The target is an AlpA family phage regulatory protein from Acidovorax, and the sequence shown may be one domain of it.

Target sequence: MNHSPAFEGTLINRKTVQELTHKCPASIHNALNAKGPYFDPDFPRPIKLGMGRGNYWIEEEVRVWLAKQVALSRQPLRKGGAHN

Starting binder, a 93-residue minibinder: PSFLEELLEILEEFARVYKKYGFDDAFEYFEKLSALAESGKLSPELQELMDDFMDMAIEPDKTEEEKREFEETIDELGKALRKALKAERARQQ

Co-folded model of the target and the binder:
Amino acid sequence: MNHSPAFEGTLINRKTVQELTHKCPASIHNALNAKGPYFDPDFPRPIKLGMGRGNYWIEEEVRVWLAKQVALSRQPLRKGGAHN
Amino acid sequence: PSFLEELLEILEEFARVYKKYGFDDAFEYFEKLSALAESGKLSPELQELMDDFMDMAIEPDKTEEEKREFEETIDELGKALRKALKAERARQQ
Repeated sequence: MNHSPAFEGTLINRKTVQELTHKCPASIHNALNAKGPYFDPDFPRPIKLGMGRGNYWIEEEVRVWLAKQVALSRQPLRKGGAHN
Repeated sequence: PSFLEELLEILEEFARVYKKYGFDDAFEYFEKLSALAESGKLSPELQELMDDFMDMAIEPDKTEEEKREFEETIDELGKALRKALKAERARQQ
């Protein structure tokens, strides 16, 4: 909420998102599908540019999502510990 | 079967099931196509058509125009695969 940086405007395409996340296209579809059981509301949603054809992502948003996944994976307190 | 034969067969099953029953029922074929598309075995021309297909397939909520475009892309990819397969078989004779 209190984070409002200027747009840091590197756009990346689907293939680059796949390289960064190790998701196949089917997995990307599942993460975006609000009606499906594998929906991830934190996964960044693509945008369309001018021509309206390809899907693009803001690279920083993808890397923030990756950092969150790494942090969650490495969180020792989720094993029943009660300290931050 | 060759790589192109396998790819075409799976695309044809995807297309048949998608058009008759919808994307959810066709999803398992999309998963298989997704894996094959990353193999690196497609010519640049075929890879471009496959990439167009993948970009459209990942969008879960399509407008009616987008659905029509998606079906056209499926047909174009299928035609290109059939043409490539025919050329492959001719070179083997």

Every structure and every binding effect described here was computed, not measured, and any of them could be wrong.

The first round tried E69D on the starting design, which served as the current lead. Glu69 sits on the binder's helix 4 and had no steady contact with the target. The mutation keeps the negative charge but shortens the side chain by one carbon. Predicted binding was about the same, so the starting design remained the lead. Asp69 made no steady contact either, which fits the lack of any clear effect.

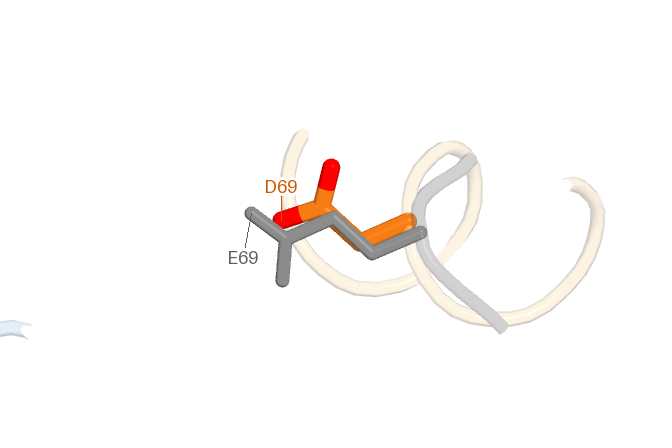
Close-up of E69D, with the old side chain in gray and the new one in orange; target residues are blue in these views, but none is close enough to be drawn here. These views use one predicted model apiece and draw its polar contacts as dashes; the description keeps to bonds found in a majority of the models.

The second round tested T73V, also on helix 4. Thr73 had no steady contact with the target, and the mutation trades its hydroxyl for a methyl group. The change was computed to be favorable, and T73V was carried forward into a new current lead. Val73 now rested against the target's Arg53, and the binder's Glu59 formed a salt bridge with the target's Lys48. The likely reason is that valine offers a more nonpolar surface to the carbon-rich part of the arginine side chain.

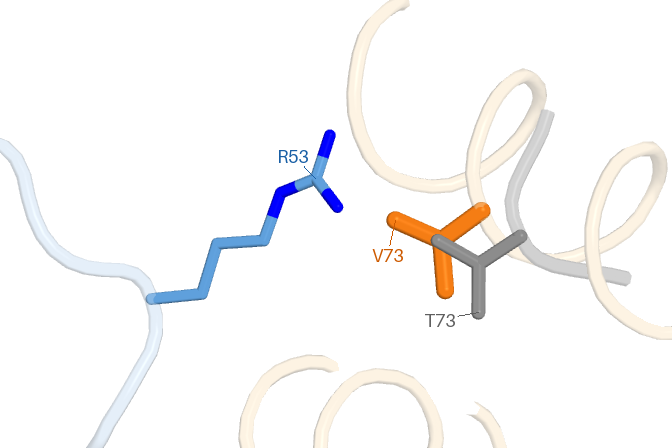
Close-up of T73V beside the target's Arg53.

Round three returned to position 69 with E69Y. In the model of the current lead, Glu69 formed a salt bridge with the target's Arg53. Tyrosine brings an aromatic ring and a hydroxyl but no negative charge. Predicted binding was weaker, and the lead was kept. Tyr69 did contact Arg53, but the salt bridge was gone, and so were the contact and salt bridge that the binder's Asp52 had made with the same arginine. Losing negative charge around Arg53 probably cost more than the ring supplied.

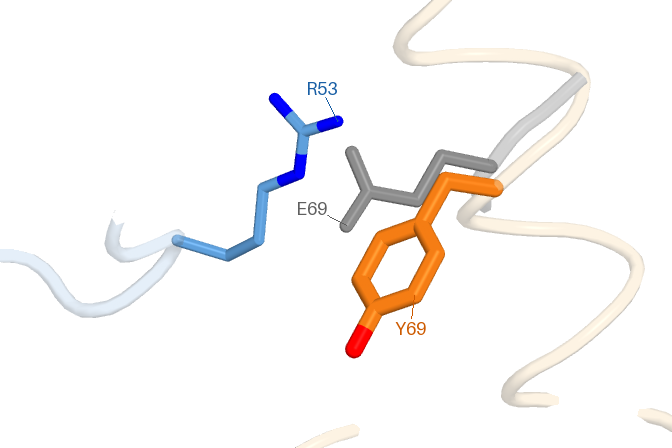
Close-up of E69Y beside the target's Arg53.

The fourth round moved to helix 2 with F30W. Phe30 lay against the target's Pro25 and Ala26, and tryptophan would put a larger aromatic side chain in the same place. The mutation was predicted to weaken binding greatly, so Phe30 stayed. Trp30 kept both contacts and added one to the target's His29. Meanwhile the binder's Phe27 and Ile58 lost their contacts with His29, and Ile58 also lost the target's Asn55. The extra bulk probably disturbed its neighbors.

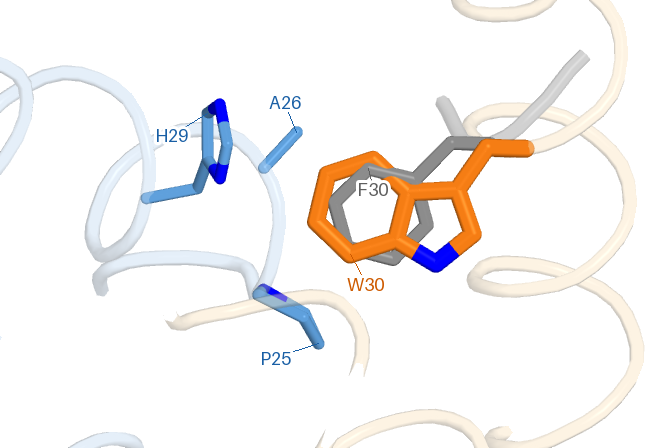
Close-up of F30W with the target's Pro25, Ala26 and His29.

F30Y followed at the same position, again replacing a phenylalanine that touched the target's Pro25 and Ala26. Tyrosine keeps the ring and adds a hydroxyl. This too was computed to be strongly unfavorable, and the lead did not change. Tyr30 kept both contacts, and the binder's Glu59 gained a salt bridge with the target's Arg45. However, Ile58 lost Pro25 and His29, and the backbone hydrogen bond from the binder's Asp51 to the target's Arg14 disappeared. A polar hydroxyl probably suits this largely nonpolar spot poorly.

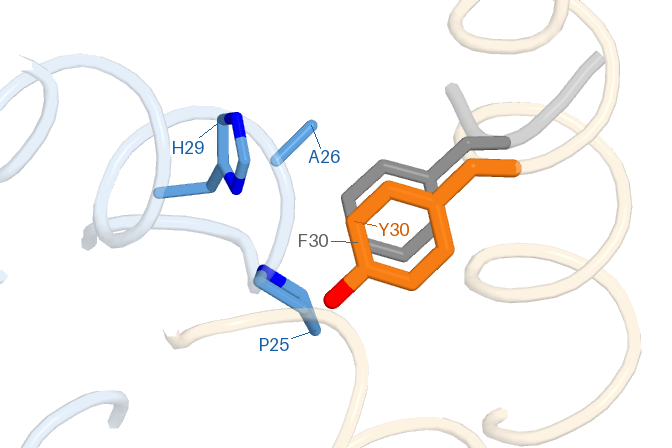
Close-up of F30Y with the target's Pro25, Ala26 and His29.

Round six combined F23A/M56E. Phe23, on helix 2, rested against the target's His29, while Met56, on helix 3, lay against Arg53. Alanine removes a whole aromatic ring, and glutamate replaces a nonpolar side chain with a negative one. Predicted binding was far weaker, and neither mutation was kept. Ala23 made no steady contact. Glu56 still touched Arg53 but formed no salt bridge with it, and those from the binder's Asp52 and Glu69 were lost. The missing ring may have contributed, but the two mutations cannot be separated.

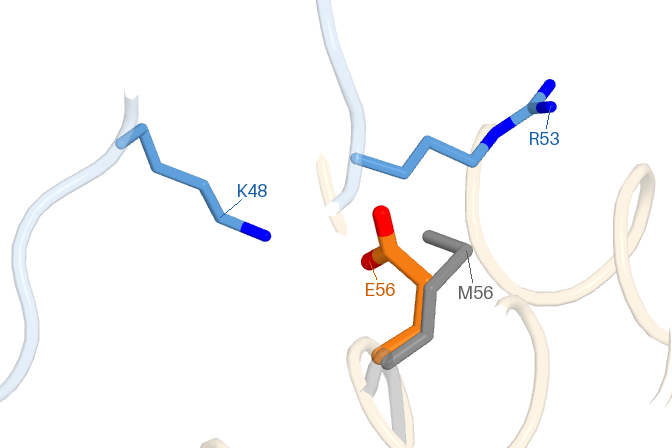
Close-up of M56E with the target's Lys48 and Arg53.

In round seven, E31D shortened an acidic side chain on helix 2. Glu31 made only a light contact with the target's Ala26. The mutation was predicted to weaken binding, and the lead kept its glutamate. Asp31 lightly touched both Ala26 and Cys24 of the target, while the binder's Phe27 lost its contact with His29. The charge was unchanged, so the shorter side chain may be to blame, though these small shifts do not explain the result well.

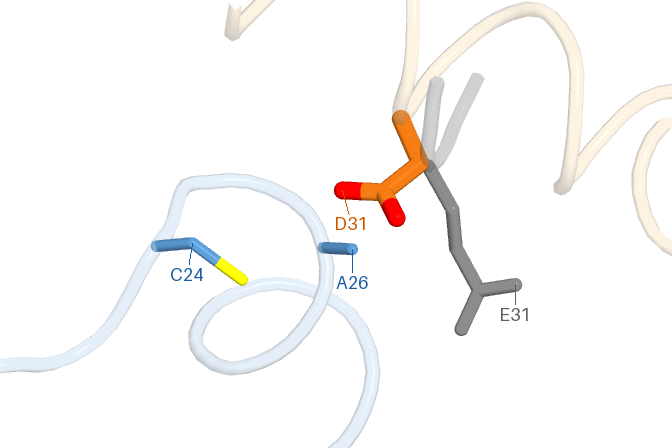
Close-up of E31D with the target's Cys24 and Ala26.

Round eight paired M54I/M56Y on helix 3. Met54 rested against the target's Arg14 and Pro25, and Met56 against Arg53. Isoleucine keeps position 54 nonpolar, while tyrosine makes position 56 aromatic. Together they were computed to be favorable, and both were carried forward, joining T73V in the new current lead. Ile54 kept its two contacts, and Tyr56 reached the target's Lys48 as well as Arg53. Some neighboring contacts were lost, including Asp51's backbone hydrogen bond to Arg14. An aromatic ring is a good partner for positively charged side chains, which may explain part of the gain, but the pair was never split.

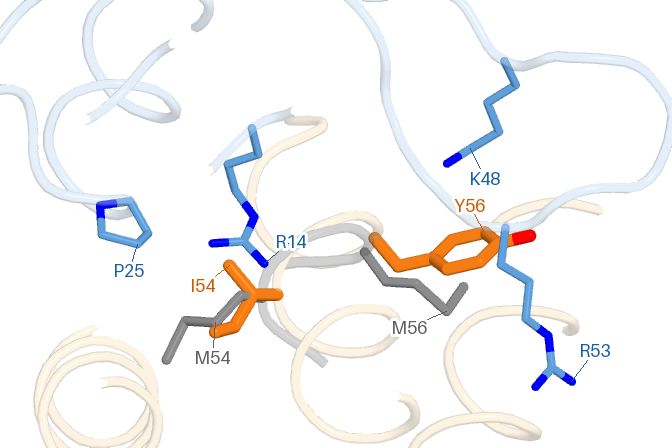
Close-up of M54I/M56Y with the target's Arg14, Pro25, Lys48 and Arg53.

The next round tried E72M/E76A on helix 4. Glu72 lightly touched the target's Arg53, and Glu76 formed a salt bridge with it. The double mutation removes both negative charges. Predicted binding was weaker, so both glutamates were retained. Neither Met72 nor Ala76 made a steady contact. A new salt bridge between the binder's Glu66 and the target's Lys48 did not make up the difference, and the binder's Asp55 lost several contacts. The loss of negative charge facing Arg53 is the likely cause, though each mutation's share is unknown.

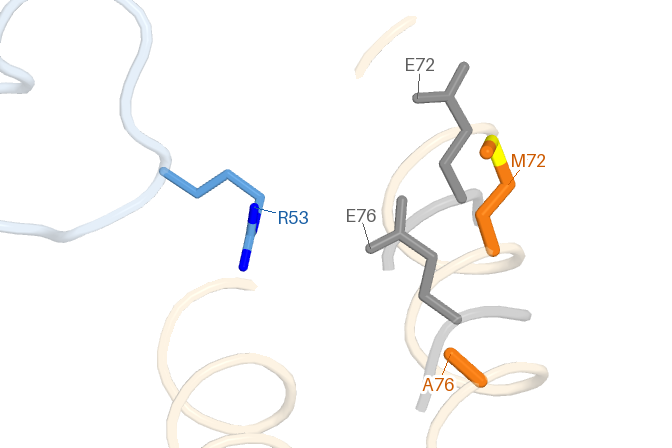
Close-up of E72M/E76A beside the target's Arg53.

Round ten joined E31D/P60K. In the current lead, Glu31 touched the target's Ala26, while Pro60, in the loop after helix 3, rested against His29, Leu32 and Asn33. Lysine puts a long, positively charged side chain where the proline had been. The pair was predicted to weaken binding greatly, and the lead stood. Asp31 kept Ala26, but Lys60 lost Leu32, and the binder's Ile58 lost the target's Trp57. E31D alone had earlier looked unfavorable by a smaller margin, so P60K may have added to the harm, perhaps because a charged group is a poor match for Leu32.

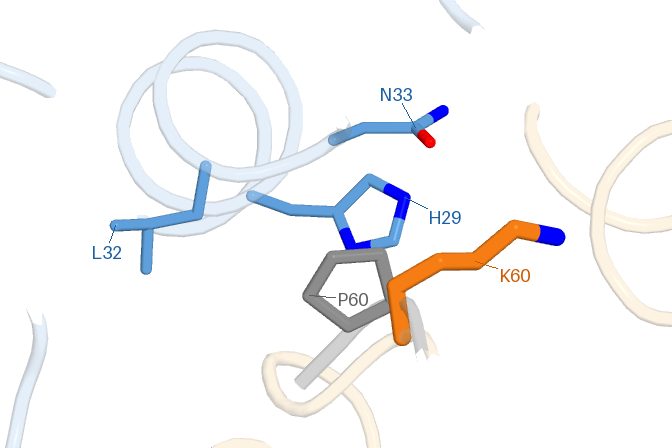
Close-up of P60K with the target's His29, Leu32 and Asn33.

I58Q came next, alone. Ile58, near the end of helix 3, contacted the target's Pro25, His29 and Trp57. Glutamine is of similar size but ends in a polar amide. The mutation was computed to be strongly unfavorable, and Ile58 was kept. Gln58 held on to His29 only. The binder's Asp52 also lost its salt bridge with Arg53, and Tyr56 its contact with Lys48. A polar side chain probably cannot replace the nonpolar contacts with Pro25 and Trp57.

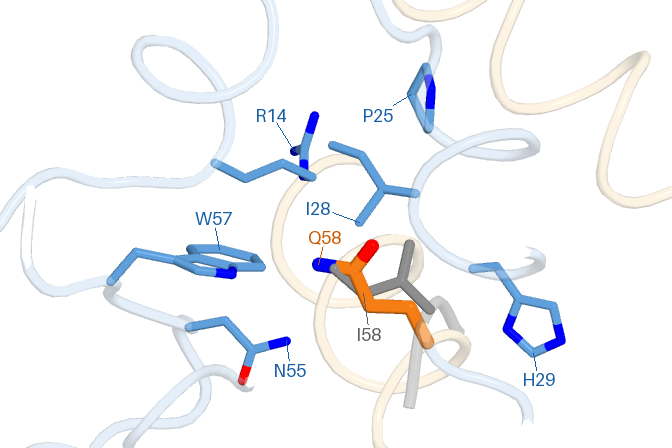
Close-up of I58Q with the target's Arg14, Pro25, Ile28, His29, Asn55 and Trp57.

Round twelve repeated E69D, this time on the lead carrying T73V and M54I/M56Y. Here Glu69 again showed no steady contact with the target. Predicted binding was weaker, unlike in the first round, and the glutamate stayed. Asp69 also had no steady contact. Elsewhere the binder's Glu59 gained a salt bridge with the target's Lys48, while Tyr56 lost its contact with that lysine. These contacts do not clearly explain the result.

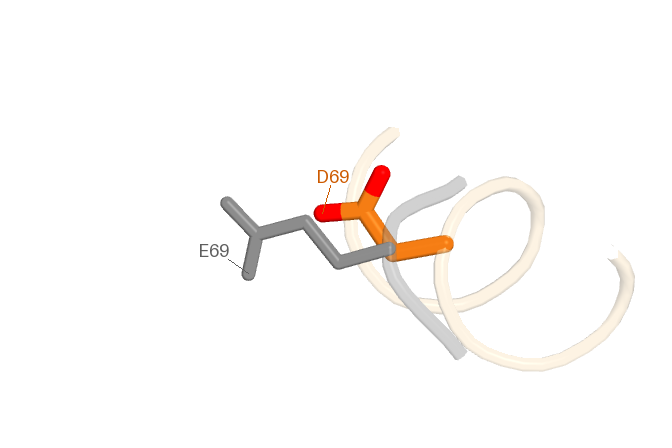
Close-up of E69D in the later lead, with no target residue close enough to be drawn.

Round thirteen combined V17T/D55N. Val17, on helix 1, had no steady contact with the target. Asp55, on helix 3, was busy: it touched the target's Arg14, Gly54 and Asn55, formed a salt bridge with Arg14, and joined the target's Asn55 through hydrogen bonds from both its backbone and its side chain. Asparagine is nearly the same size as aspartate but uncharged. The pair was predicted to weaken binding and was not carried forward. Thr17 made no steady contact. The binder's new Asn55 kept a hydrogen bond to Arg14 and the backbone hydrogen bond to the target's Asn55, but lost the rest. The missing charge is a plausible cause.

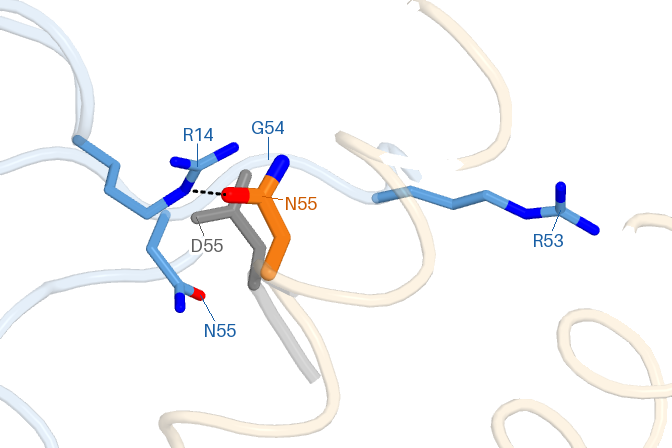
Close-up of D55N with the target's Arg14, Arg53, Gly54 and Asn55.

E38S/I58N was the next pair. Glu38, on helix 2, formed a hydrogen bond with the target's Gln18, and Ile58 touched Pro25, His29 and Trp57. Serine is much shorter than glutamate, and asparagine is smaller and more polar than isoleucine. Predicted binding was far weaker, and the lead was unchanged. Ser38 made no steady contact, and Asn58 kept only His29. Since I58Q alone had also been strongly unfavorable, polarity at position 58 probably accounts for some of the loss; the part played by E38S remains unknown.

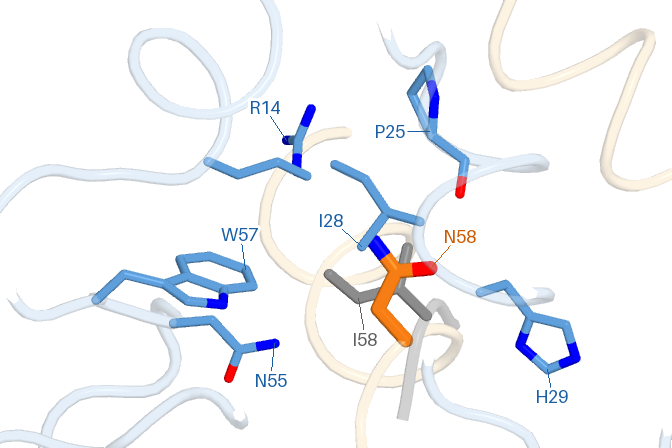
Close-up of I58N with the target's Arg14, Pro25, Ile28, His29, Asn55 and Trp57.

Round fifteen tested E66Q/V73T, both on helix 4. Glu66 had no steady contact in the current lead, while Val73 rested against the target's Arg53. The second mutation restores the starting design's threonine. Predicted binding was about the same, and the lead kept Glu66 and Val73. Gln66 made no steady contact, but Thr73 did touch Arg53, and the binder's Glu72 gained a salt bridge with that arginine. With the Arg53 contact preserved, a small net effect is reasonable, although opposing effects could also have cancelled.

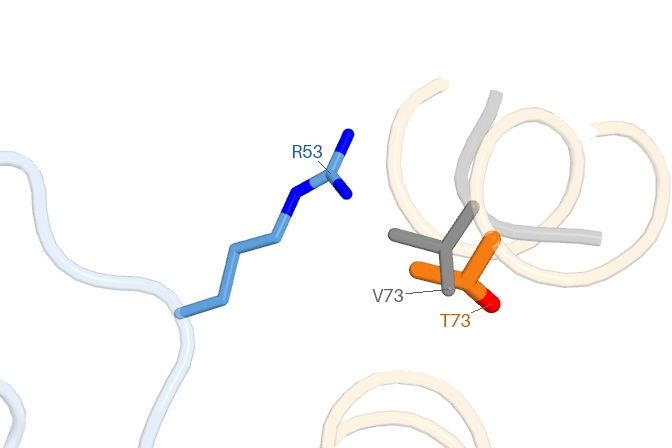
Close-up of V73T beside the target's Arg53.

Round sixteen brought Q47E/P60I. Gln47, on helix 3, lightly touched the target's Lys15, and Pro60 rested against His29, Leu32 and Asn33. One mutation adds a negative charge; the other exchanges proline for a larger nonpolar side chain. Together they were computed to be unfavorable, and neither was adopted. Glu47 did form a salt bridge with Lys15, as its charge would suggest, and Ile60 kept all three contacts. The binder's Ile58 lost Trp57 and Tyr56 lost Lys48, but the contacts do not show which mutation was responsible.

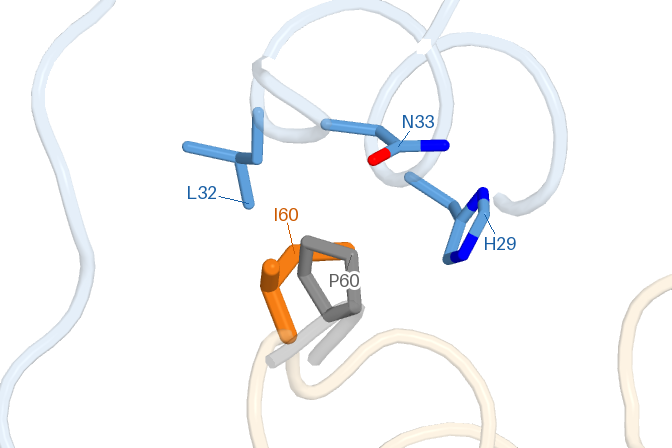
Close-up of P60I with the target's His29, Leu32 and Asn33.

The seventeenth round tried E31D/I54F. Glu31 touched the target's Ala26, and Ile54 rested against Arg14 and Pro25. Phenylalanine is bulkier than isoleucine and aromatic. Predicted binding was weaker, so the lead retained both original residues. Asp31 and Phe54 kept the contacts of the residues they replaced. Around them, the binder's Asp52 lost its contact with Arg53, Asp55 with the target's Asn55, and Tyr56 with Lys48. The bulk of Phe54 may have disturbed these neighbors, but E31D had been unfavorable alone, so the blame cannot be assigned.

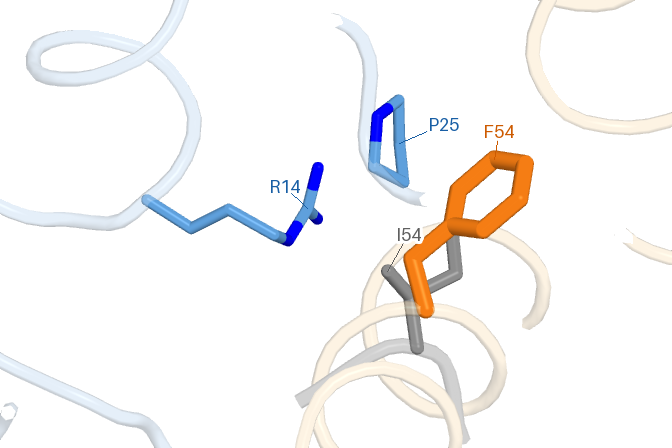
Close-up of I54F with the target's Arg14 and Pro25.

D55N was then tried without V17T. Asp55 still had its salt bridge with the target's Arg14 and its contacts and hydrogen bonds around Gly54 and Asn55. On its own the mutation was again predicted to weaken binding, and Asp55 stayed. The contacts matched those of the earlier pair: hydrogen bonds to Arg14 and, from the binder's backbone, to the target's Asn55, but no salt bridge. D55N is therefore unfavorable by itself in these predictions, most likely because the charge facing Arg14 is gone.

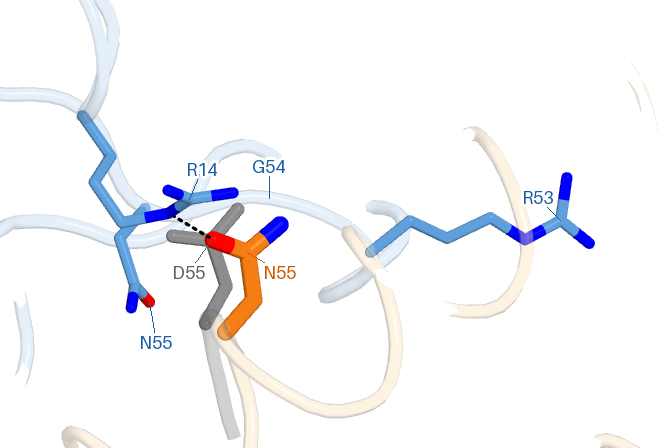
Close-up of D55N, tried alone, with the target's Arg14, Arg53, Gly54 and Asn55.

Round nineteen combined I58K/E59N. Ile58 touched the target's Pro25, His29 and Trp57, while Glu59, in the loop that follows helix 3, formed a salt bridge with Arg45. The pair places a positive charge at 58 and removes a negative one at 59. Predicted binding was far weaker, and the lead stood. The binder could not be placed reliably on the target, so no new contacts can be read. Both charge changes run against a strongly positive part of the target, which may explain the drop, but their effects cannot be separated.

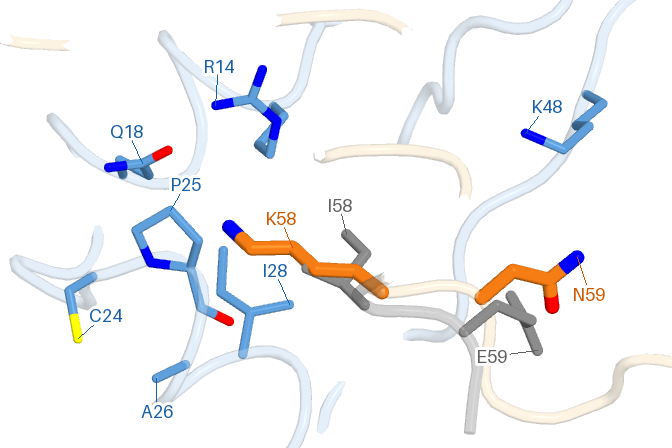
Close-up of I58K/E59N, laid onto the earlier design's pose, with the target's Arg14, Gln18, Cys24, Pro25, Ala26, Ile28 and Lys48.

The best design overall was thus the starting binder with T73V, M54I and M56Y, and its predicted binding is far stronger than that of the start.

Final binder: PSFLEELLEILEEFARVYKKYGFDDAFEYFEKLSALAESGKLSPELQELMDDFIDYAIEPDKTEEEKREFEEVIDELGKALRKALKAERARQQ

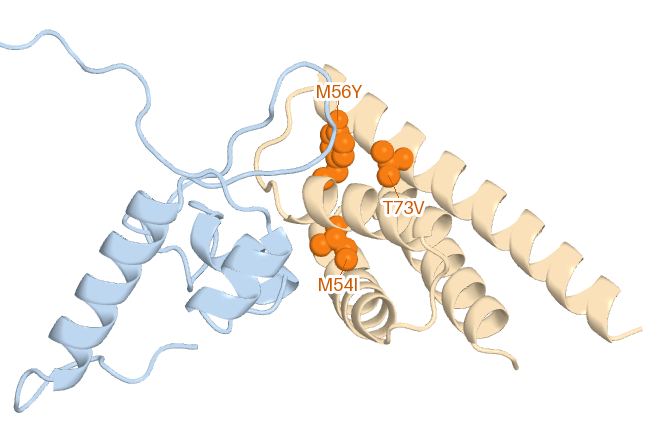
The whole final complex, with the target in pale blue, the binder in pale orange, and the side chains that differ from the start as orange spheres.

Taken together, the predictions favor a binder that offers this target a nonpolar center ringed by negative charge. The center is formed by Phe23, Phe27, Phe30, Ile54, Ile58 and Pro60, facing the target's Arg14, Pro25, Ala26, His29, Leu32, Asn33 and Trp57. Position 30 wants phenylalanine itself: both a larger ring and a ring with a hydroxyl were strongly unfavorable. Position 58 wants a nonpolar side chain. Glutamine failed there alone, and asparagine and lysine failed in pairs. Proline is the safest choice at 60, since lysine and isoleucine both came out worse, though each was tested alongside another mutation. Phe23 probably matters too, but its loss was seen only together with M56E. Phe27 was never varied.

The rim answers the target's positive charges. Asp55 should keep its negative charge opposite Arg14, the clearest charge lesson here because D55N was tested alone. Asp51 and Asp52 form salt bridges with Arg14, Lys15 and Arg53 and are worth keeping, although neither was mutated. Glu76 facing Arg53 and Glu59 facing Arg45 look useful, with the caution that each was changed only in a pair. Yet more charge is not always better: Q47E gained a salt bridge with Lys15 in a pair that was still unfavorable.

Near Arg53 and Lys48, the predictions favor tyrosine at 56, with isoleucine at 54, as a pair. Valine at 73 helped when introduced, but returning to threonine alongside E66Q later made little difference, so that preference is weak. Glutamate is the better choice at 31, where aspartate was unfavorable alone, and a sound one at 69, where aspartate ranged from neutral to unfavorable and tyrosine was worse. What to avoid, above all, is polar or positively charged side chains in the nonpolar center, extra bulk at position 30, and the loss of negative charge facing the target's arginines.